Nanobody mutants against a bacterial YkgJ family cysteine cluster protein

The target was a bacterial YkgJ family cysteine cluster protein: MPPPRPPTDAPSESPPREWFDEPDRDTGETGLRFGCTLCGNCCSGPPGYVLFTEAEGRAIAGRLGITEAEFLERFTEDTHHGRSIIDIDTGRGYDCVFLDRTTMPGKAVCSIYEDRPEQCRTWPFWNKLLRSRDDWVRAKATCPGLDQGRHYTPVEIRVIRSGGTPDD

The starting binder was this nanobody, numbered sequentially along its chain: QVQLVESGGGLVQAGGSLRLSCAASGSVSYIYVMGWYRQAPGKQRELVAAIRFDGTINYADSVKGRFTLSRDNAKNTVYLQMNSLKPEDTAVYYCNVEERREYWGQGTQVTVSS

All structures and binding changes here were computed by modelling each complex, and none was measured.

The first mutant combined Y32S in the binder's CDR1 with F53Y in CDR2. Y32 had rested against target G45 and P46, and F53 against target S44, G45, R92 and G93. Of the starting design and this mutant, the starting design was predicted to be by far the better binder. The mutant could not be placed reliably on the target. Losing the ring at position 32 or adding a hydroxyl at 53 could have been responsible.

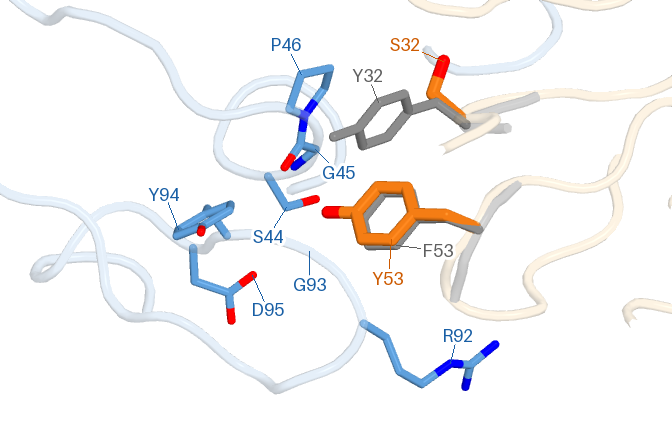
Y32S and F53Y laid onto the earlier pose near target G45, P46 and R92, with old side chains gray, new ones orange and target residues blue. Only one of the repeated predictions is pictured each time, with dashes for its possible hydrogen bonds; the text goes by what most predictions agree on, which may be fewer bonds.

R52E reversed the charge of a CDR2 arginine that touched target N41 and T142 and hydrogen-bonded to S44 and T142. Applied to the starting design, it yielded a much looser predicted binder. No dependable pose emerged. Glutamate is shorter and cannot donate hydrogen bonds as arginine does, so it probably failed to span these polar residues.

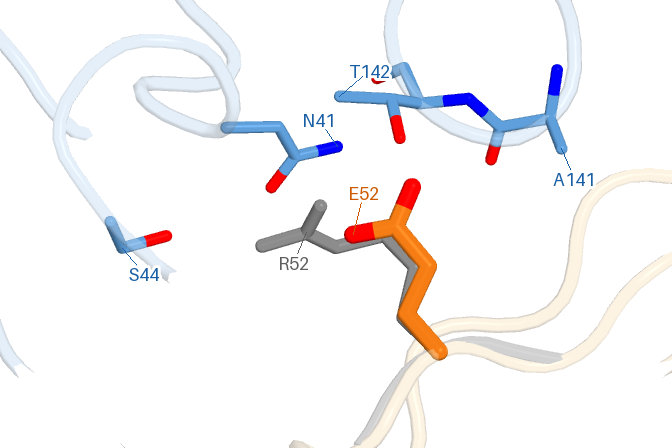
R52E laid onto the earlier pose beside target N41, S44 and T142.

Y32E replaced the ring over target G45 and P46, while D54S changed a CDR2 residue whose backbone hydrogen-bonded to target R92. This mutant was predicted to bind far less tightly than the starting design, and its position on the target was uncertain. A carboxylate is a poor cover for proline, and removing an acid near R92 may also have cost something.

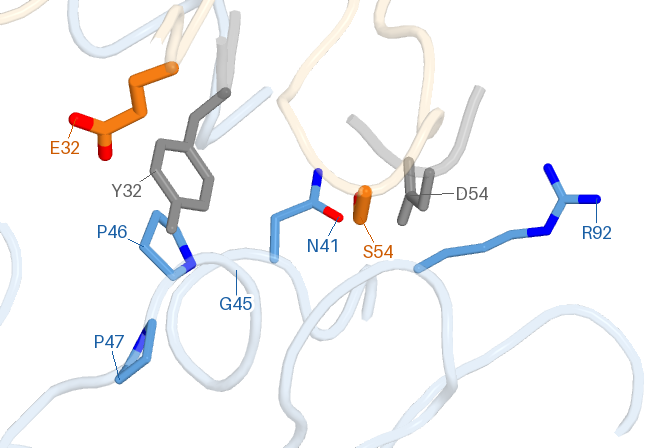
Y32E and D54S with target G45, P46 and R92.

D54K alone put a positive side chain on the residue whose backbone bonded to target R92. The mutant was expected to bind much less avidly than the starting design. It had no trustworthy pose, plausibly because lysine and the nearby arginine repelled each other.

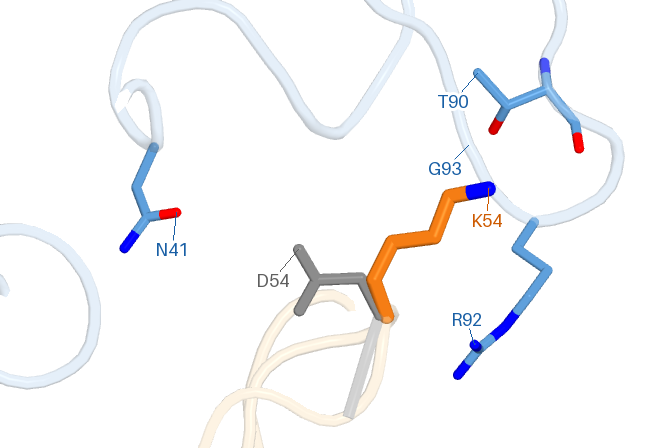
D54K laid onto the earlier pose near target N41 and R92.

G55D added an acid to CDR2, where the glycine had only grazed target R92. Between the starting design and this mutant, the better predicted binder was the mutant. D55 formed a salt bridge with R92. The backbone bond from binder D54 to R92 disappeared, and the backbone of binder G42 gained one to target R25. Pairing the arginine with an opposite charge was the likely benefit, and G55D was carried forward in the best design so far.

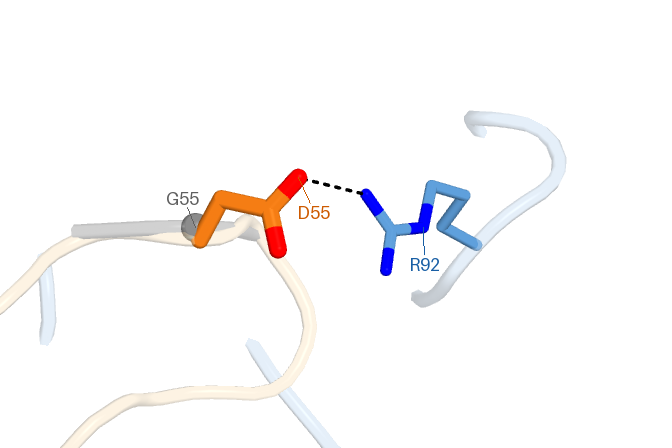
G55D beside target R92.

V33N made a CDR1 valine polar at a spot in marginal contact with target A141 and T142. It produced a far looser binder in the prediction than the best design so far. The asparagine made the same faint contacts, so these did not explain the drop. Valine may have helped support the binder's own loops.

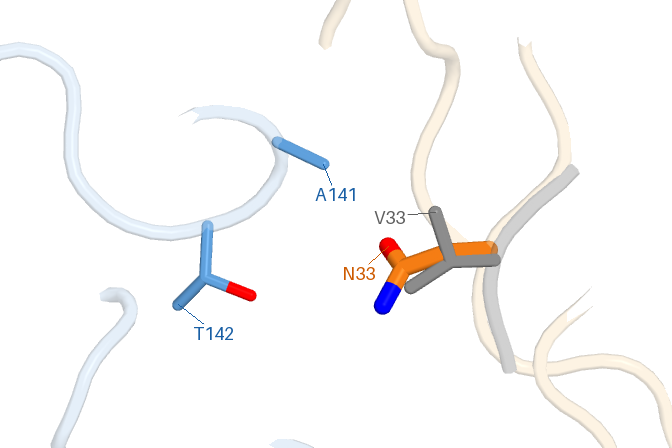
V33N near target A141 and T142.

The next mutant paired F53L with N96D in CDR3. Binder F53 lay against target S44, G45, R92 and G93 and now also bonded to R92 through its backbone, while N96 only brushed target R138. Modelled binding was much weaker than for the best design so far, with no convincing pose. Leucine may have covered the glycine-rich surface less well than a flat ring, though N96D could also have been at fault.

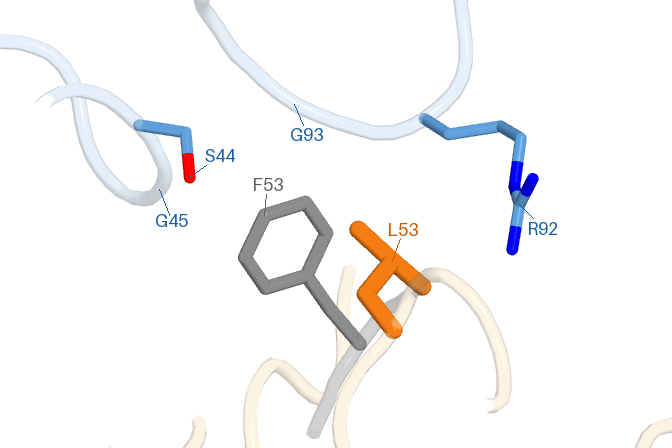
F53L with target S44, G45, R92 and G93.

Y30F removed the hydroxyl from a CDR1 tyrosine that leaned on target R92 and hydrogen-bonded to its backbone. With it came A50N, enlarging a CDR2 alanine that sat against target A141. The mutant was expected to bind less avidly than the best design so far. It adopted a different pose, with F30 against target R74 and N50 hydrogen-bonded to target T102. The lost hydroxyl or crowding at A141 may have disfavored the original placement.

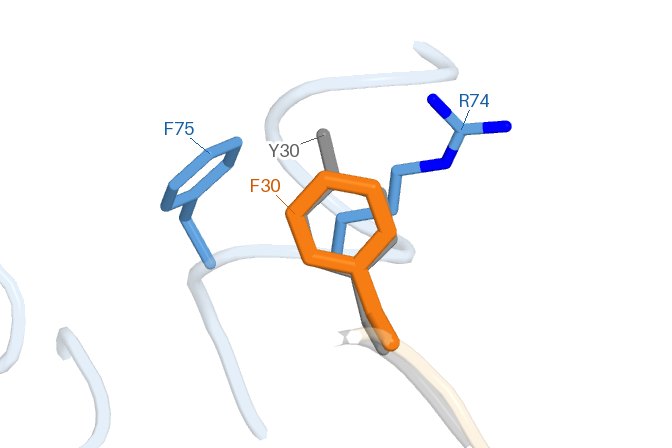
Y30F near target R74 and F75, with the old binder laid onto the new pose.

Y30N and Y32A shrank both CDR1 tyrosines, the one bonded to target R92 and the one covering G45 and P46. Of this mutant and the best design so far, the latter was predicted to bind far better. The mutant found no reliable placement, probably because the small side chains left much of both target loops uncovered.

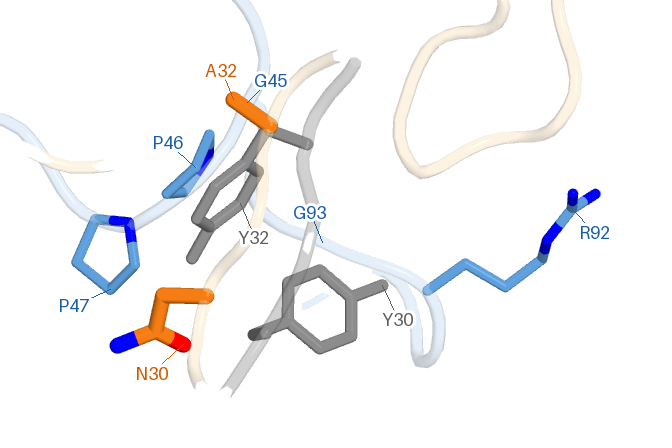
Y30N and Y32A with target G45, P46 and R92.

F53M replaced the ring on target S44, G45, R92 and G93. Its partner, E102D, shortened a CDR3 glutamate that lay against target R138 in a salt bridge, close to the like charge of target D135. Together they yielded a much looser predicted binder than the best design so far. D102 kept the salt bridge and binder E98 added another to R138, but M53 touched only R92. Binder Y30 lost its hydrogen bond, D54 regained its own, and N58 switched from the backbone of target A141 to that of K140. The reduced coverage at position 53 was a plausible cause, although it was not isolated.

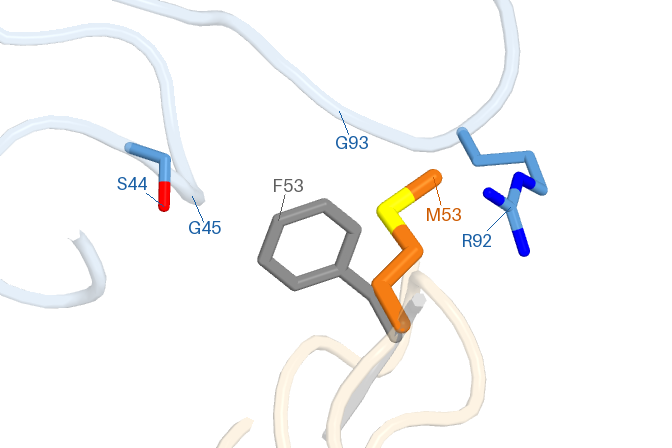
F53M with target S44, G45, R92 and G93.

F53Q put a polar side chain in place of that same ring, again alongside N96D at the edge of target R138. This mutant was computed to bind far less tightly than the best design so far and had no well-defined pose. Glutamine may have been a poor substitute for the aromatic face, but N96D was shared with the F53L mutant and could have explained both results.

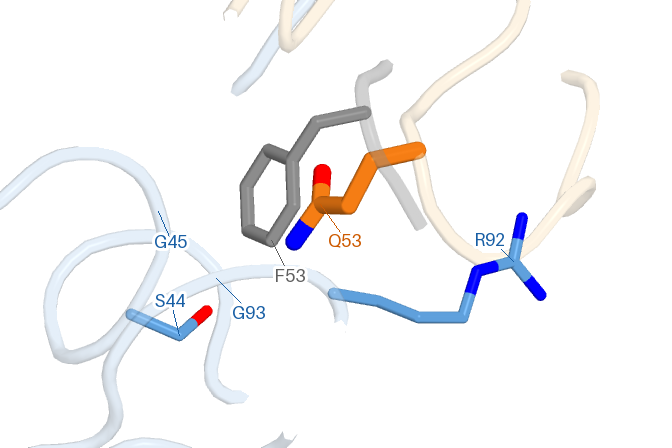
F53Q with target S44, G45, R92 and G93.

T56V changed a CDR2 threonine that just reached target N41, and R101S changed a CDR3 arginine with no lasting target contact. The mutant was expected to bind more avidly than the best design so far. V56 still only skimmed N41 and S101 had no lasting contact either, so the contacts offered no explanation and neither mutation could be credited alone. Both were carried forward with G55D.

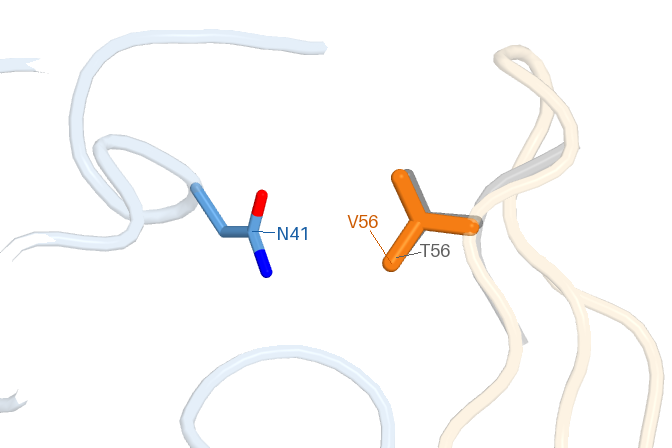
T56V beside target N41.

Y30K replaced the tyrosine bonded to the backbone of target R92, and R52I replaced the arginine that now touched target N41 and bonded to S44. The better predicted binder of the two was the best design so far, by a wide margin. K30 bonded instead to the backbone of target G91, and I52 rested on T142. Binder Y32 and L47 picked up contacts with T142 and A141 respectively, while binder R45 lost its backbone bond to target R133. These contacts apparently did not make up for those lost at S44 and R92.

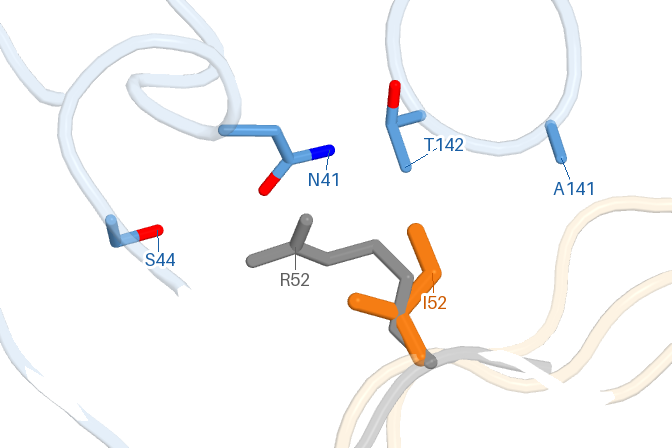
R52I with target N41, S44, A141 and T142.

A50T enlarged the alanine against target A141, and R52Y put a ring where the arginine met target N41 and S44. The pair gave a much looser modelled binder than the best design so far, with no credible pose. Threonine may have crowded A141, or the rigid tyrosine may have been unable to reproduce arginine's hydrogen bonding.

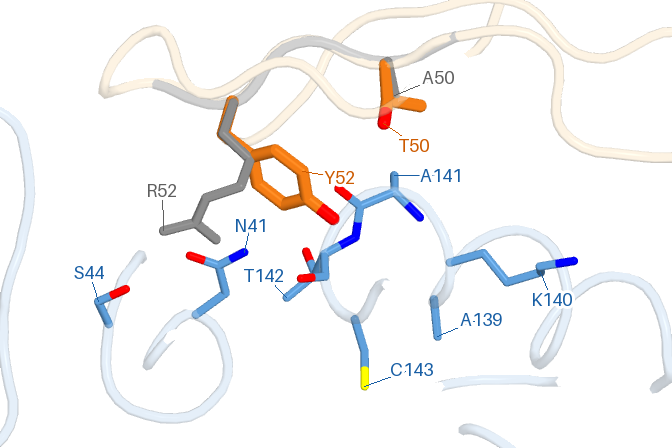
A50T and R52Y laid onto the earlier pose near target N41, S44, A141 and T142.

V33G removed the side chain that grazed target A141 and T142, while V56T restored threonine at the fringe of target N41. This mutant was predicted to bind far less tightly than the best design so far. Neither new residue kept a steady contact. Binder R52 and N58 gained hydrogen bonds to target N41 and the K140 backbone respectively, but binder R45 lost its salt bridge with target D134. As with V33N, a structural role for V33 was plausible, though the reversion may have contributed.

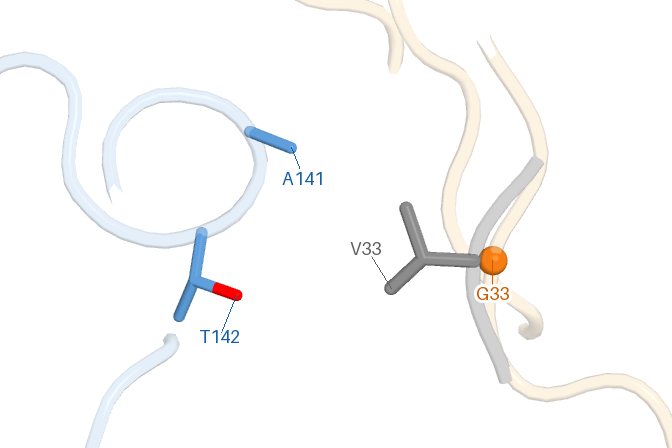
V33G near target A141 and T142.

F53Y added a hydroxyl to the ring on target S44, G45, R92 and G93, and D55G removed the acid paired with R92. The mutant was expected to bind much less avidly than the best design so far. Y53 stayed against G45, R92 and G93 and bonded to the G45 backbone, but no longer touched S44, while G55 made no steady contact. Losing the salt bridge probably accounted for some of the drop, leaving the effect of tyrosine itself unresolved.

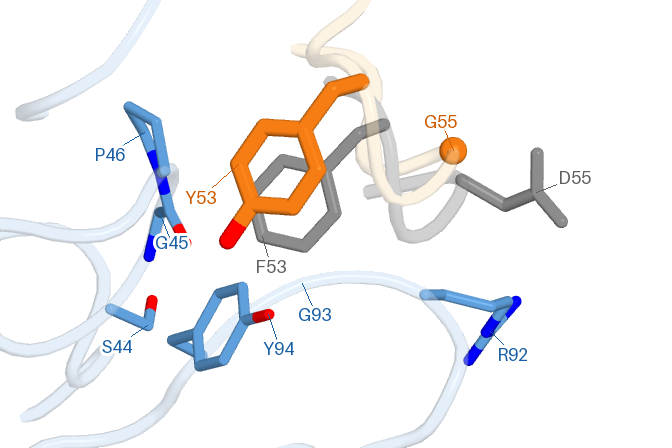
F53Y and D55G with target S44, G45, R92 and G93.

Y32L exchanged the ring over target G45 and P46 for an aliphatic side chain. Of the two designs, the best design so far was by far the stronger predicted binder. The mutant could not be positioned with confidence, which suggested that hydrophobicity alone was not enough here.

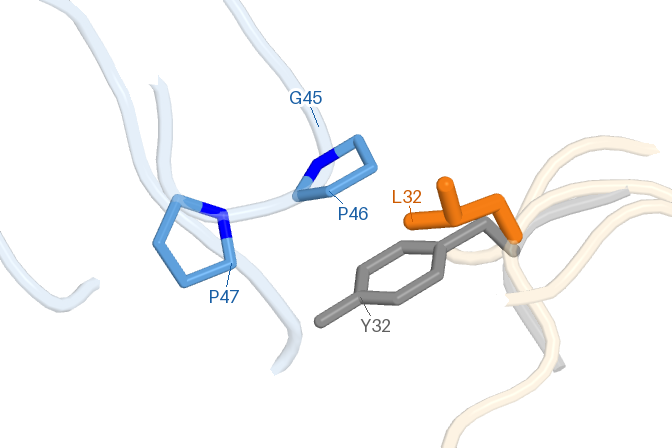
Y32L laid onto the earlier pose near target G45, P46 and P47.

Y32I placed a beta-branched side chain at the same site over target G45 and P46. It yielded a far looser predicted binder than the best design so far. I32 touched P46 but not G45, and binder Y30 moved from lying against target R92 to lying against P46. The broad tyrosine ring seemed necessary to cover both residues and perhaps to keep its neighbor in place.

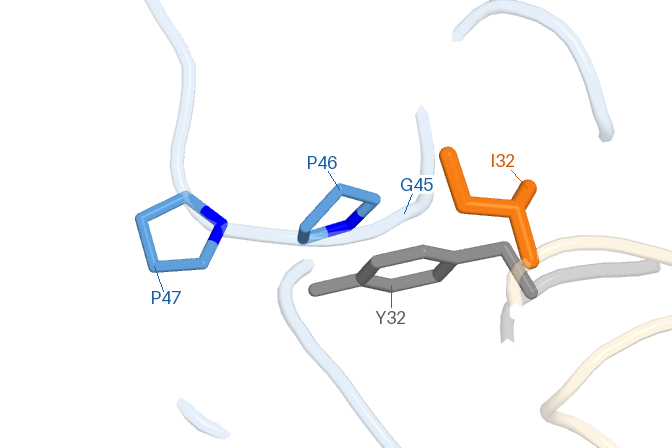
Y32I with target G45, P46 and P47.

The best design overall carried G55D, T56V and R101S, and was predicted to bind far better than the start, with a confidently modelled interface: QVQLVESGGGLVQAGGSLRLSCAASGSVSYIYVMGWYRQAPGKQRELVAAIRFDDVINYADSVKGRFTLSRDNAKNTVYLQMNSLKPEDTAVYYCNVEERSEYWGQGTQVTVSS

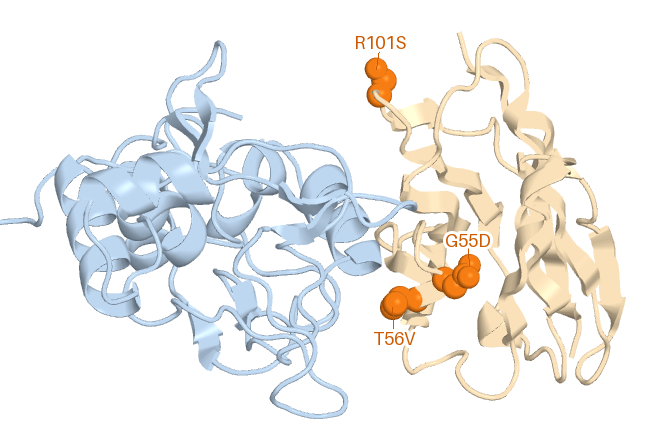
The final complex, with the target pale blue, the binder pale orange and side chains that differ from the start shown as orange spheres.

The predictions favored a binder that covered the target's loops with aromatic rings: Y32 on G45 and P46, F53 across S44, G45, R92 and G93, and Y30 against R92 with a hydrogen bond to its backbone. They also favored the long hydrogen-bond donor R52 reaching target N41 and S44, and an acid at binder position 55 to pair with R92. The evidence was most direct for Y32, R52 and D55, since Y30 and F53 were only changed alongside other residues. V33 was worth keeping despite its faint contacts, and V56 and S101 were favored as a pair.

The target's helical residues held the rest of the modelled interface. R138 met binder Y37, N96 and W104 and formed a salt bridge with E102, while A141 lay against the small A50 and bonded through its backbone to N58. Binder Q44, R45 and L47, which were never mutated, engaged target D24, R25, R133, D134 and K140. The predictions argued against smaller or aliphatic residues at binder position 32, a negative charge at 52, a polar residue at 33 and a positive charge at 54 beside R92, and more tentatively against extra bulk at 50 or a non-aromatic residue at 53.